# Shaping a minibinder against the resolvase RecU

The surface this binder covers is a patch of β-strands, bordered by loops and a helical edge, on the Holliday junction resolvase RecU from Erysipelothrix. The binder is a 63-residue protein with three helices, the first two of which make most of the contacts. Every structure and binding effect described here is inferred by computation, and none is measured.

Target sequence: MIQYPTGKKTYNKPSGTGVTSRRGMSLEEDINKTNDHYLTKDMAVVHKKPTPIQIVNVDYPSRNKAKITEAYFRQASTTDYQGVYKGYALDFEAKETKNKTLFPLTALHQHQLDHLAAVSRHGAIAFLIIRFWTIDETYLIFAKDFVPYISEKQVRSLPLSWIRTVGFQLESTYQIPCHYLDIINRVYIKECL

Starting binder: GLDDEARRSLLRIFERALERLREDDASPERIARVISMFASFAAAYGDEELERYFLRKYQEVLQ

A model of the two together, with the target as the first chain:
Amino acid sequence: MIQYPTGKKTYNKPSGTGVTSRRGMSLEEDINKTNDHYLTKDMAVVHKKPTPIQIVNVDYPSRNKAKITEAYFRQASTTDYQGVYKGYALDFEAKETKNKTLFPLTALHQHQLDHLAAVSRHGAIAFLIIRFWTIDETYLIFAKDFVPYISEKQVRSLPLSWIRTVGFQLESTYQIPCHYLDIINRVYIKECL
Amino acid sequence: GLDDEARRSLLRIFERALERLREDDASPERIARVISMFASFAAAYGDEELERYFLRKYQEVLQ
Repeated sequence: MIQYPTGKKTYNKPSGTGVTSRRGMSLEEDINKTNDHYLTKDMAVVHKKPTPIQIVNVDYPSRNKAKITEAYFRQASTTDYQGVYKGYALDFEAKETKNKTLFPLTALHQHQLDHLAAVSRHGAIAFLIIRFWTIDETYLIFAKDFVPYISEKQVRSLPLSWIRTVGFQLESTYQIPCHYLDIINRVYIKECL
Repeated sequence: GLDDEARRSLLRIFERALERLREDDASPERIARVISMFASFAAAYGDEELERYFLRKYQEVLQ
């Protein structure tokens, strides 16, 4: 068993004003803790892709030396997560925003959007996890919903009102602070955990 | 590398994934993509033996 710290020690520092609803962790830390939980419970294997040292262009249907069999290489400087759950490939991005009413698409690089669209067409469960920091709300939006919205409407942002309509708010517990598999099971796969 | 419990968890998840792929009559492309993700996980944890095992399985599907 991997021996991880519990993620948080008690720190008795005075706060400036009142109680905040902080978990004490960033979205990335919450996802990493969640992914560790999924592994130890034999549910899924999900990890943050390492930053590649070498950029490999993914130019399909280009027939170059890449025909020697790699799955798609992602672009450099991504914080992508990938994994496997119940025989499904998972591929997602995690983003935080301080904006209170929308997620600006400038926070999502074009190559990240193109990647999520491509893997979704090839059968991966692709999604965004977006945390609105100031209201402490976290949402999952599937690529099958945001890709057509972006391309057909030519928008520059995802309004929170739209995200609340088509997305799914993620629940947080101490052990599973970003429980995205619950949504995937109930909505996408339509199976029990 | 991975400790023994993590290796067993990874292999159990892999077996379940393959079983599901067979039940779904999955395309070779879907199977290869799934196996490649296990190889990537093994590599991220520095488990060279498991990485080679998964890469061999990946190559068998793409043949």

Mutations are always in the binder. Each variant is compared with its parent, the best design up to that point.

## Helix 1 and the target's loops

The first variant combines S9K and L62I. Ser9, in helix 1, rests against the target's Leu39 and hydrogen-bonds to its Asp42, while Leu62, in helix 3, has no lasting contact. If you make both mutations, predicted binding drops sharply. The variant has no reliable placement on the target. A long lysine may fit poorly where a small hydroxyl sits, but its effect cannot be separated from that of L62I.

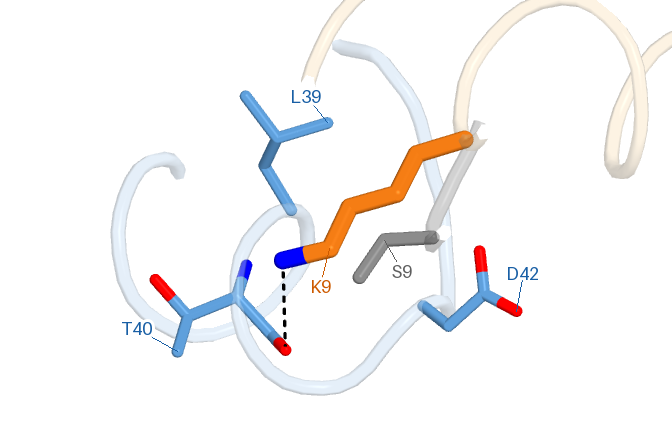
S9K near target Leu39, Thr40 and Asp42, with the old side chain gray, the new one orange and the target's residues blue. Dashes in these pictures mark polar contacts in a single prediction; the text counts only contacts that most of the models share.

Next is D24R, further along helix 1, where Asp24 only grazes the target's Tyr88. Basically, this mutation pushes predicted binding far downward. No dependable complex emerges, and the slight contact of the aspartate does not explain why. One possibility is that another positive charge is unwelcome so close to the binder's Arg20 and the target's Lys86.

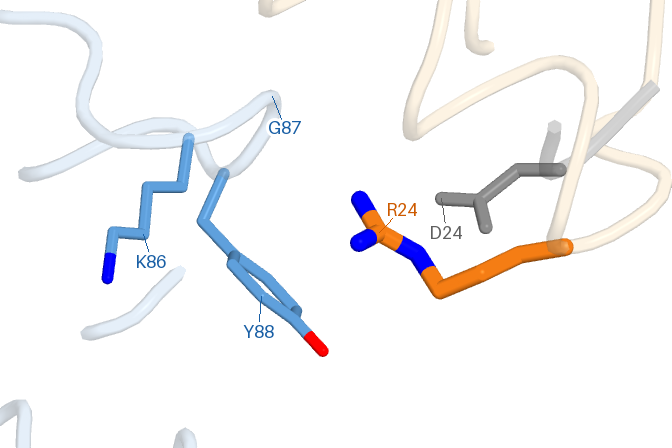
D24R beside target Lys86, Gly87 and Tyr88.

A6E and R20N come together, both in helix 1. Ala6 has no consistent contact. Arg20 lies against the target's Lys86, hydrogen-bonds to Tyr88 and forms a salt bridge with Glu191. Against the parent, this variant wins on predicted affinity by a wide margin, and both mutations are carried forward.

The binder shifts position. Glu6 now meets the target's Leu39, while Asn20 stays against Lys86 and hydrogen-bonds to its backbone. A short, neutral amide may suit this loop better than a long cation beside a lysine, even at the cost of a salt bridge. The gain belongs to the pair, however, since neither mutation is tested alone.

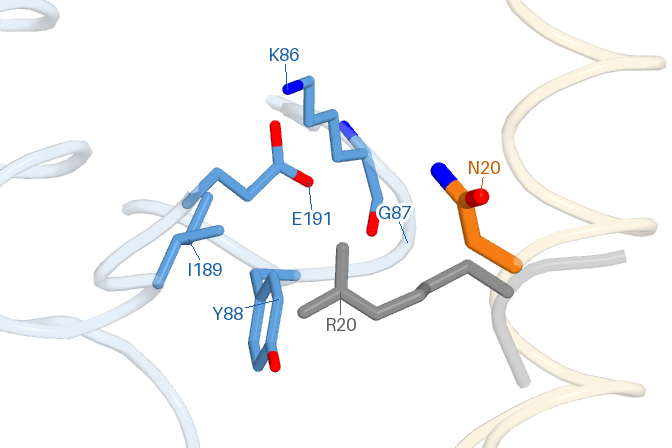
R20N with target Lys86, Gly87, Tyr88, Ile189 and Glu191.

## Helix 2 and the target's strands

Y45K replaces a helix 2 tyrosine that just brushes the target's His47. If you make this mutation, predicted binding goes up, and the variant becomes the parent. Lys45 has no sustained contact with the target, but the binder settles differently. Its Ser9 gains a hydrogen bond to the backbone of target Leu39, while its Arg16 and Arg33 lose theirs to the backbones of target Asp42 and His122, respectively. The benefit is probably indirect, and these contacts do not clearly account for it.

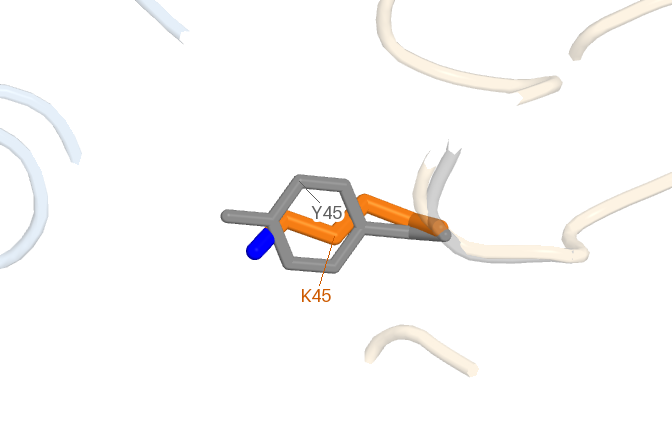
Y45K, with the old binder laid onto the new pose and no target residue close enough to draw.

F41L changes a helix 2 ring that covers the target's strand residues Val45, Val46 and His47. Basically, it pushes predicted binding steeply downward, and no trustworthy bound arrangement remains. Leucine is still hydrophobic, so the likely problem is shape: it is smaller and lacks the broad, flat face that phenylalanine spreads over the strand.

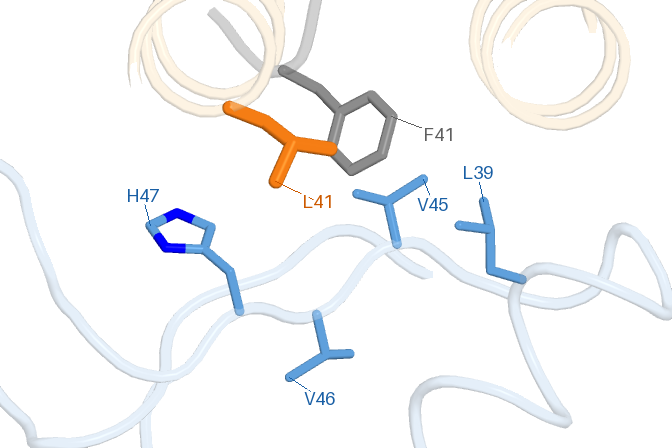
F41L near target Leu39, Val45, Val46 and His47.

The next variant pairs R33H with V34L in helix 2. Arg33 lightly touches the target's Ala89, Asp91 and Val119, and Val34 sits against its Val84. Against the parent, this variant loses heavily on predicted affinity.

His33 makes no persistent contact, while Leu34 still meets Val84. Elsewhere, the binder's Arg16 regains its bond to the backbone of target Asp42, but Arg12 no longer lies against Asp42, and Ser40 loses its hydrogen bond to target Gln82. The larger leucine may nudge the helix out of place, though the histidine could also contribute.

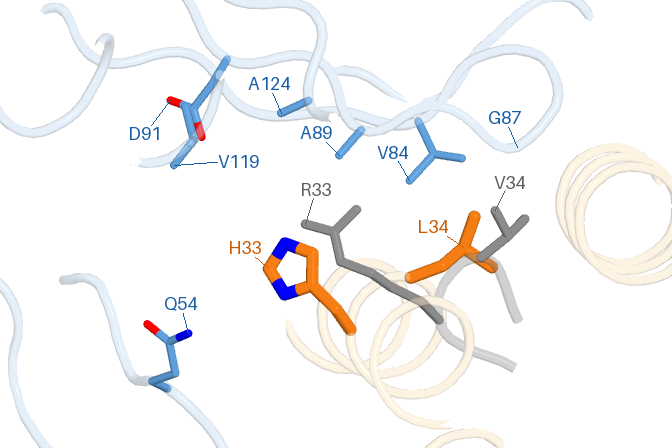
V34L and R33H among target Gln54, Val84, Gly87, Ala89, Asp91, Val119 and Ala124.

E6I and F41I involve both main helices. Glu6 leans on the target's Leu39, and Phe41 spans its Val45 through His47. If you make these mutations, predicted binding falls a long way.

Ile6 hardly reaches Leu39, and Ile41 keeps Val45 and His47 but misses Val46. Helix 1 also loosens, with Ser9 losing its hold on target Leu39 and Arg12 its close fit against target Asp42. The result agrees with F41L in suggesting that a smaller aliphatic group cannot replace the ring, although E6I may share the cost.

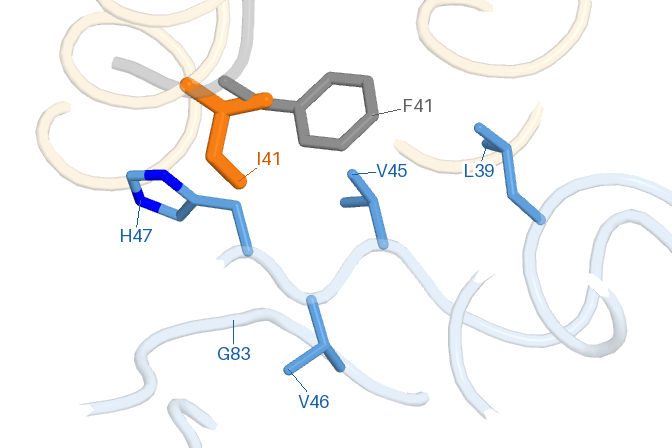
F41I with target Leu39, Val45, Val46, His47 and Gly83.

## The Lys86–Tyr88 edge and the neighboring strands

A17S now joins D24R in helix 1. Ala17 makes only glancing contact with the target's Val84 and Gly87, as Asp24 does with its Tyr88. Basically, the pair pushes predicted binding upward, and both mutations enter the parent.

Ser17 hydrogen-bonds to the backbone of target Gly87. Arg24 bonds to the backbones of Lys86 and Gly87 and lies against Tyr88, while the binder's Ser9 gives up its bond to the backbone of target Leu39. A loop leaves backbone groups exposed, which probably rewards these new hydrogen-bond donors. Yet D24R alone fares badly in the starting design, so its value appears to depend on context. Ser17, the earlier removal of Arg20 or the shifted pose could each make the difference.

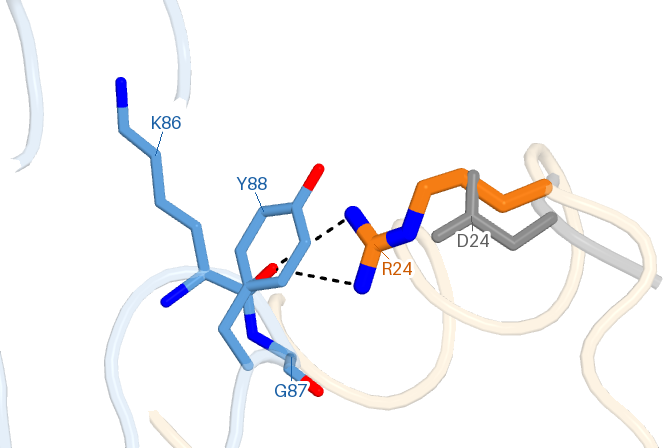
D24R alongside target Lys86, Gly87 and Tyr88.

The following variant combines R12E with F41L. Arg12, in helix 1, forms a salt bridge with the target's Asp42, and Phe41 still covers its Val45, Val46 and His47. Against the parent, the variant loses badly on predicted affinity. Its position on the target is too uncertain to assign contacts. Glutamate would be expected to repel Asp42, but F41L is already damaging alone in an earlier parent, so the cost of reversing the charge remains unknown.

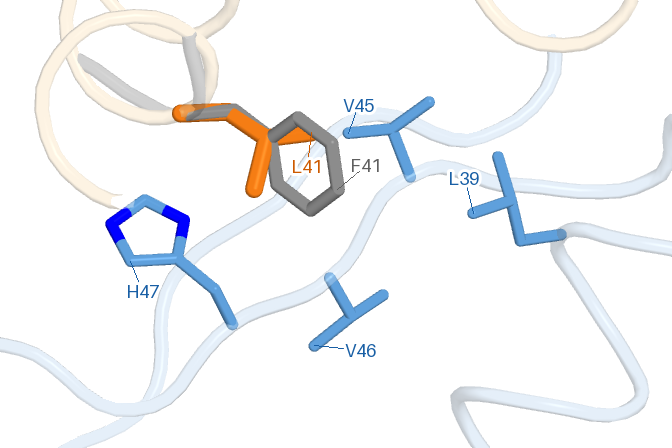
F41L near target Leu39, Val45, Val46 and His47, with the variant laid onto the earlier design's pose.

R24K and F38L each keep the general character of a side chain. Arg24 holds the backbone of the target's Lys86 and Gly87 and rests on Tyr88. Phe38, in helix 2, contacts target Val45 and Val84. If you make both mutations, predicted binding goes down.

Leu38 retains both valine contacts, but Lys24 loses the backbone bonds and only skims Tyr88. Positive charge alone seems insufficient here, perhaps because arginine's flat guanidinium group can donate hydrogen bonds in several directions. Leucine may also fill the space between the valines less well.

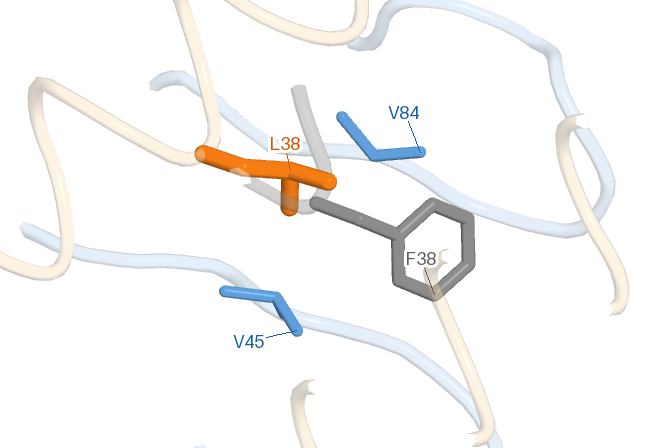
F38L with target Val45 and Val84.

L10Q and R24L both lie in helix 1. Leu10 sits against the target's Val45, and Arg24 has its contacts with target Lys86 through Tyr88. Basically, these mutations push predicted binding a long way downward.

Gln10 still touches Val45 and Leu24 touches Tyr88, but leucine's side chain cannot hydrogen-bond to the loop. The binder moves, its Ser9 recovering the bond to the backbone of target Leu39 and its Ser40 losing one to target His47. Both the missing loop bonds and a polar amide against a valine are plausible costs.

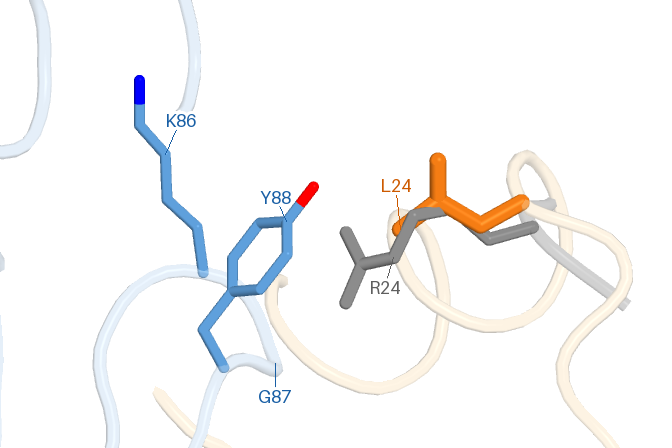
R24L beside target Lys86, Gly87 and Tyr88.

L10F and R24Y put aromatic rings at the same positions, replacing the leucine on target Val45 and the arginine along target Lys86 through Tyr88. Against the parent, this variant loses on predicted affinity by a large margin.

Phe10 meets Val45 and Tyr24 meets Tyr88, again without the backbone bonds. The pose changes: the binder's Phe41 picks up target Gln82 and Gly83, while its Met37 loses Gln82 and its Ser40 loses the bond to His47. Contact with Tyr88 apparently does not replace the loop bonds, and the bulkier Phe10 may also displace the helices.

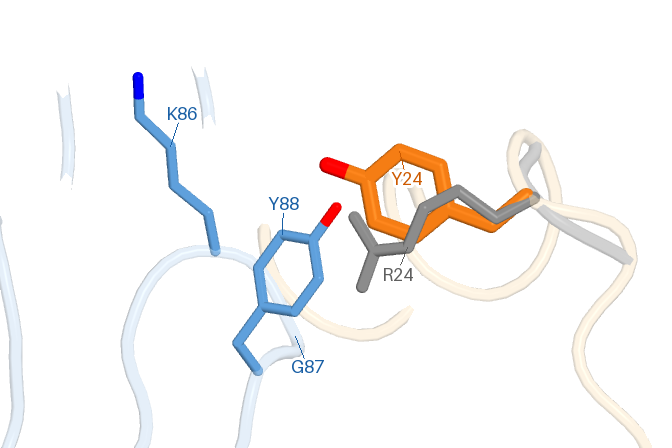
R24Y beside target Lys86, Gly87 and Tyr88.

S9E is paired with R24K. Ser9 touches the target's Leu39 and hydrogen-bonds to its Asp42, while Arg24 engages the Lys86–Tyr88 edge. If you make these mutations, predicted binding drops severely, with no credible docking arrangement. Glu9 would bring a negative charge next to Asp42, possibly adding to a cost from Lys24. Long side chains of either charge at position 9 accompany large losses, which hints that size matters, although neither is tested alone.

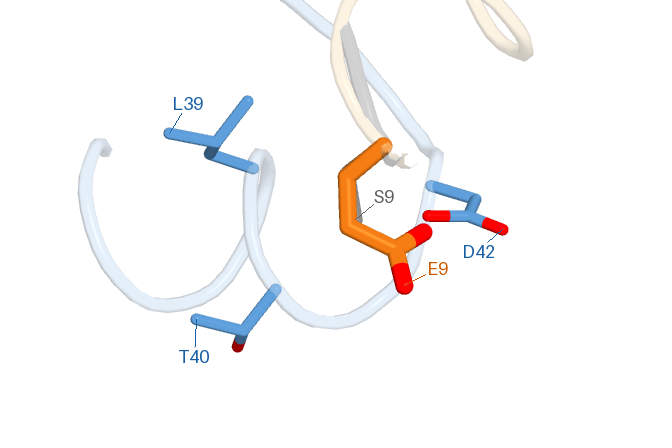
S9E near target Leu39, Thr40 and Asp42, with the variant laid onto the earlier design's pose.

## Helix 2 near target Asp91 and Gln82

R33Q and S40N alter polar residues in helix 2. In this parent, Arg33 forms a salt bridge with the target's Asp91, and Ser40 hydrogen-bonds to its His47 and Gln82. Basically, the pair pushes predicted binding nowhere, and the parent is retained.

Gln33 has no regular partner, and Asn40 keeps the bond to Gln82 but not to His47. The binder's Ser9 regains its bond to the backbone of target Leu39. The lost interactions may be worth little, or that gain may offset them.

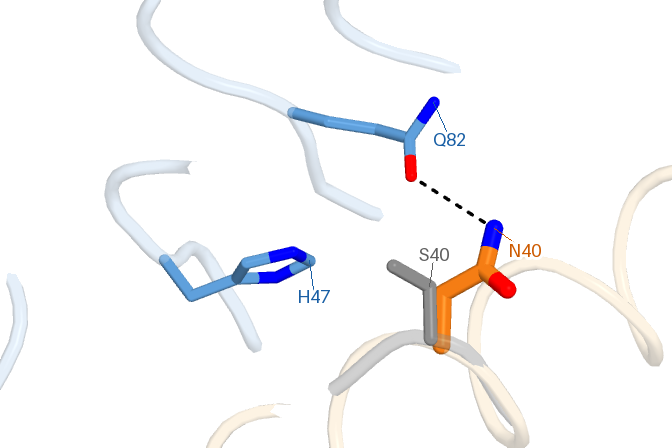
S40N with target His47 and Gln82.

R33D and F38M replace the arginine paired with target Asp91 and the ring lying against target Val45 and Val84. Against the parent, this variant loses on predicted affinity.

Asp33 finds no stable contact. Met38 still reaches both valines, but the binder's Met37 loses target Gly83. Because the Gln33 variant tolerates losing the salt bridge, likelier explanations are repulsion from Asp91, a poorer fit of flexible methionine, or both.

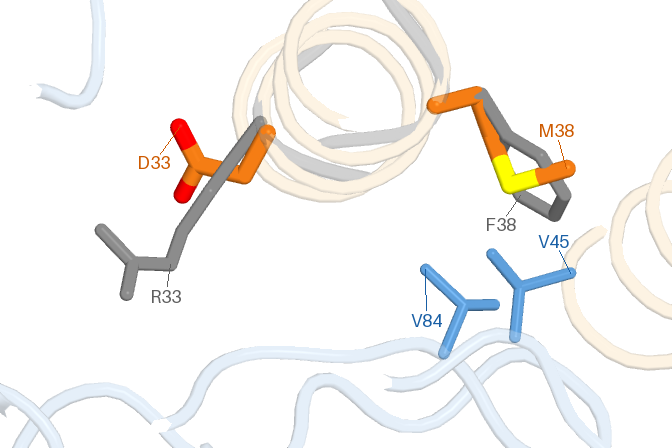
F38M and R33D, with target Val45 and Val84 drawn and the old binder laid onto the new pose.

## The whole interface

The best design carries A6E, A17S, R20N, D24R and Y45K. Its predicted binding is far better than that of the starting design, and its interface is modelled with confidence.

Final binder: GLDDEERRSLLRIFERSLENLRERDASPERIARVISMFASFAAAKGDEELERYFLRKYQEVLQ

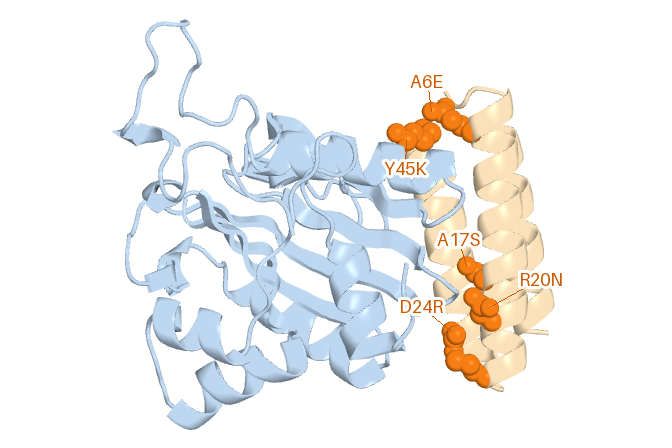
The final complex, with the target pale blue, the binder pale orange and the side chains that differ from the start shown as orange spheres.

## What RecU wants from a binder

The predictions favor a hydrophobic center over the target's strands. Binder Phe41, across target Val45 through His47, has the clearest support for needing its ring. Around it, binder Leu10, Ile13, Val34, Met37 and Phe38 cover target Val45, Val84 and their neighbors. Variants that change position 10, 34 or 38 all lose predicted affinity, though each carries a second mutation.

At the target's Lys86–Gly87 loop, the predictions favor side chains that hydrogen-bond to the backbone: binder Ser17, Asn20 and Arg24, with Leu21 resting on Gly87. The arginine is favored only in this setting, and variants with lysine, leucine or tyrosine in its place fare worse. At the other edge, the favored arrangement has binder Glu6 against target Leu39, a small hydroxyl at position 9 and Arg12 paired with target Asp42.

Binder positions 33 and 40 appear to tolerate neutral amides, and position 45 does better as lysine than as tyrosine. The predictions argue against smaller aliphatic residues at position 41 and, less firmly, against long charged residues at position 9 or acidic ones facing the target's Asp42 and Asp91.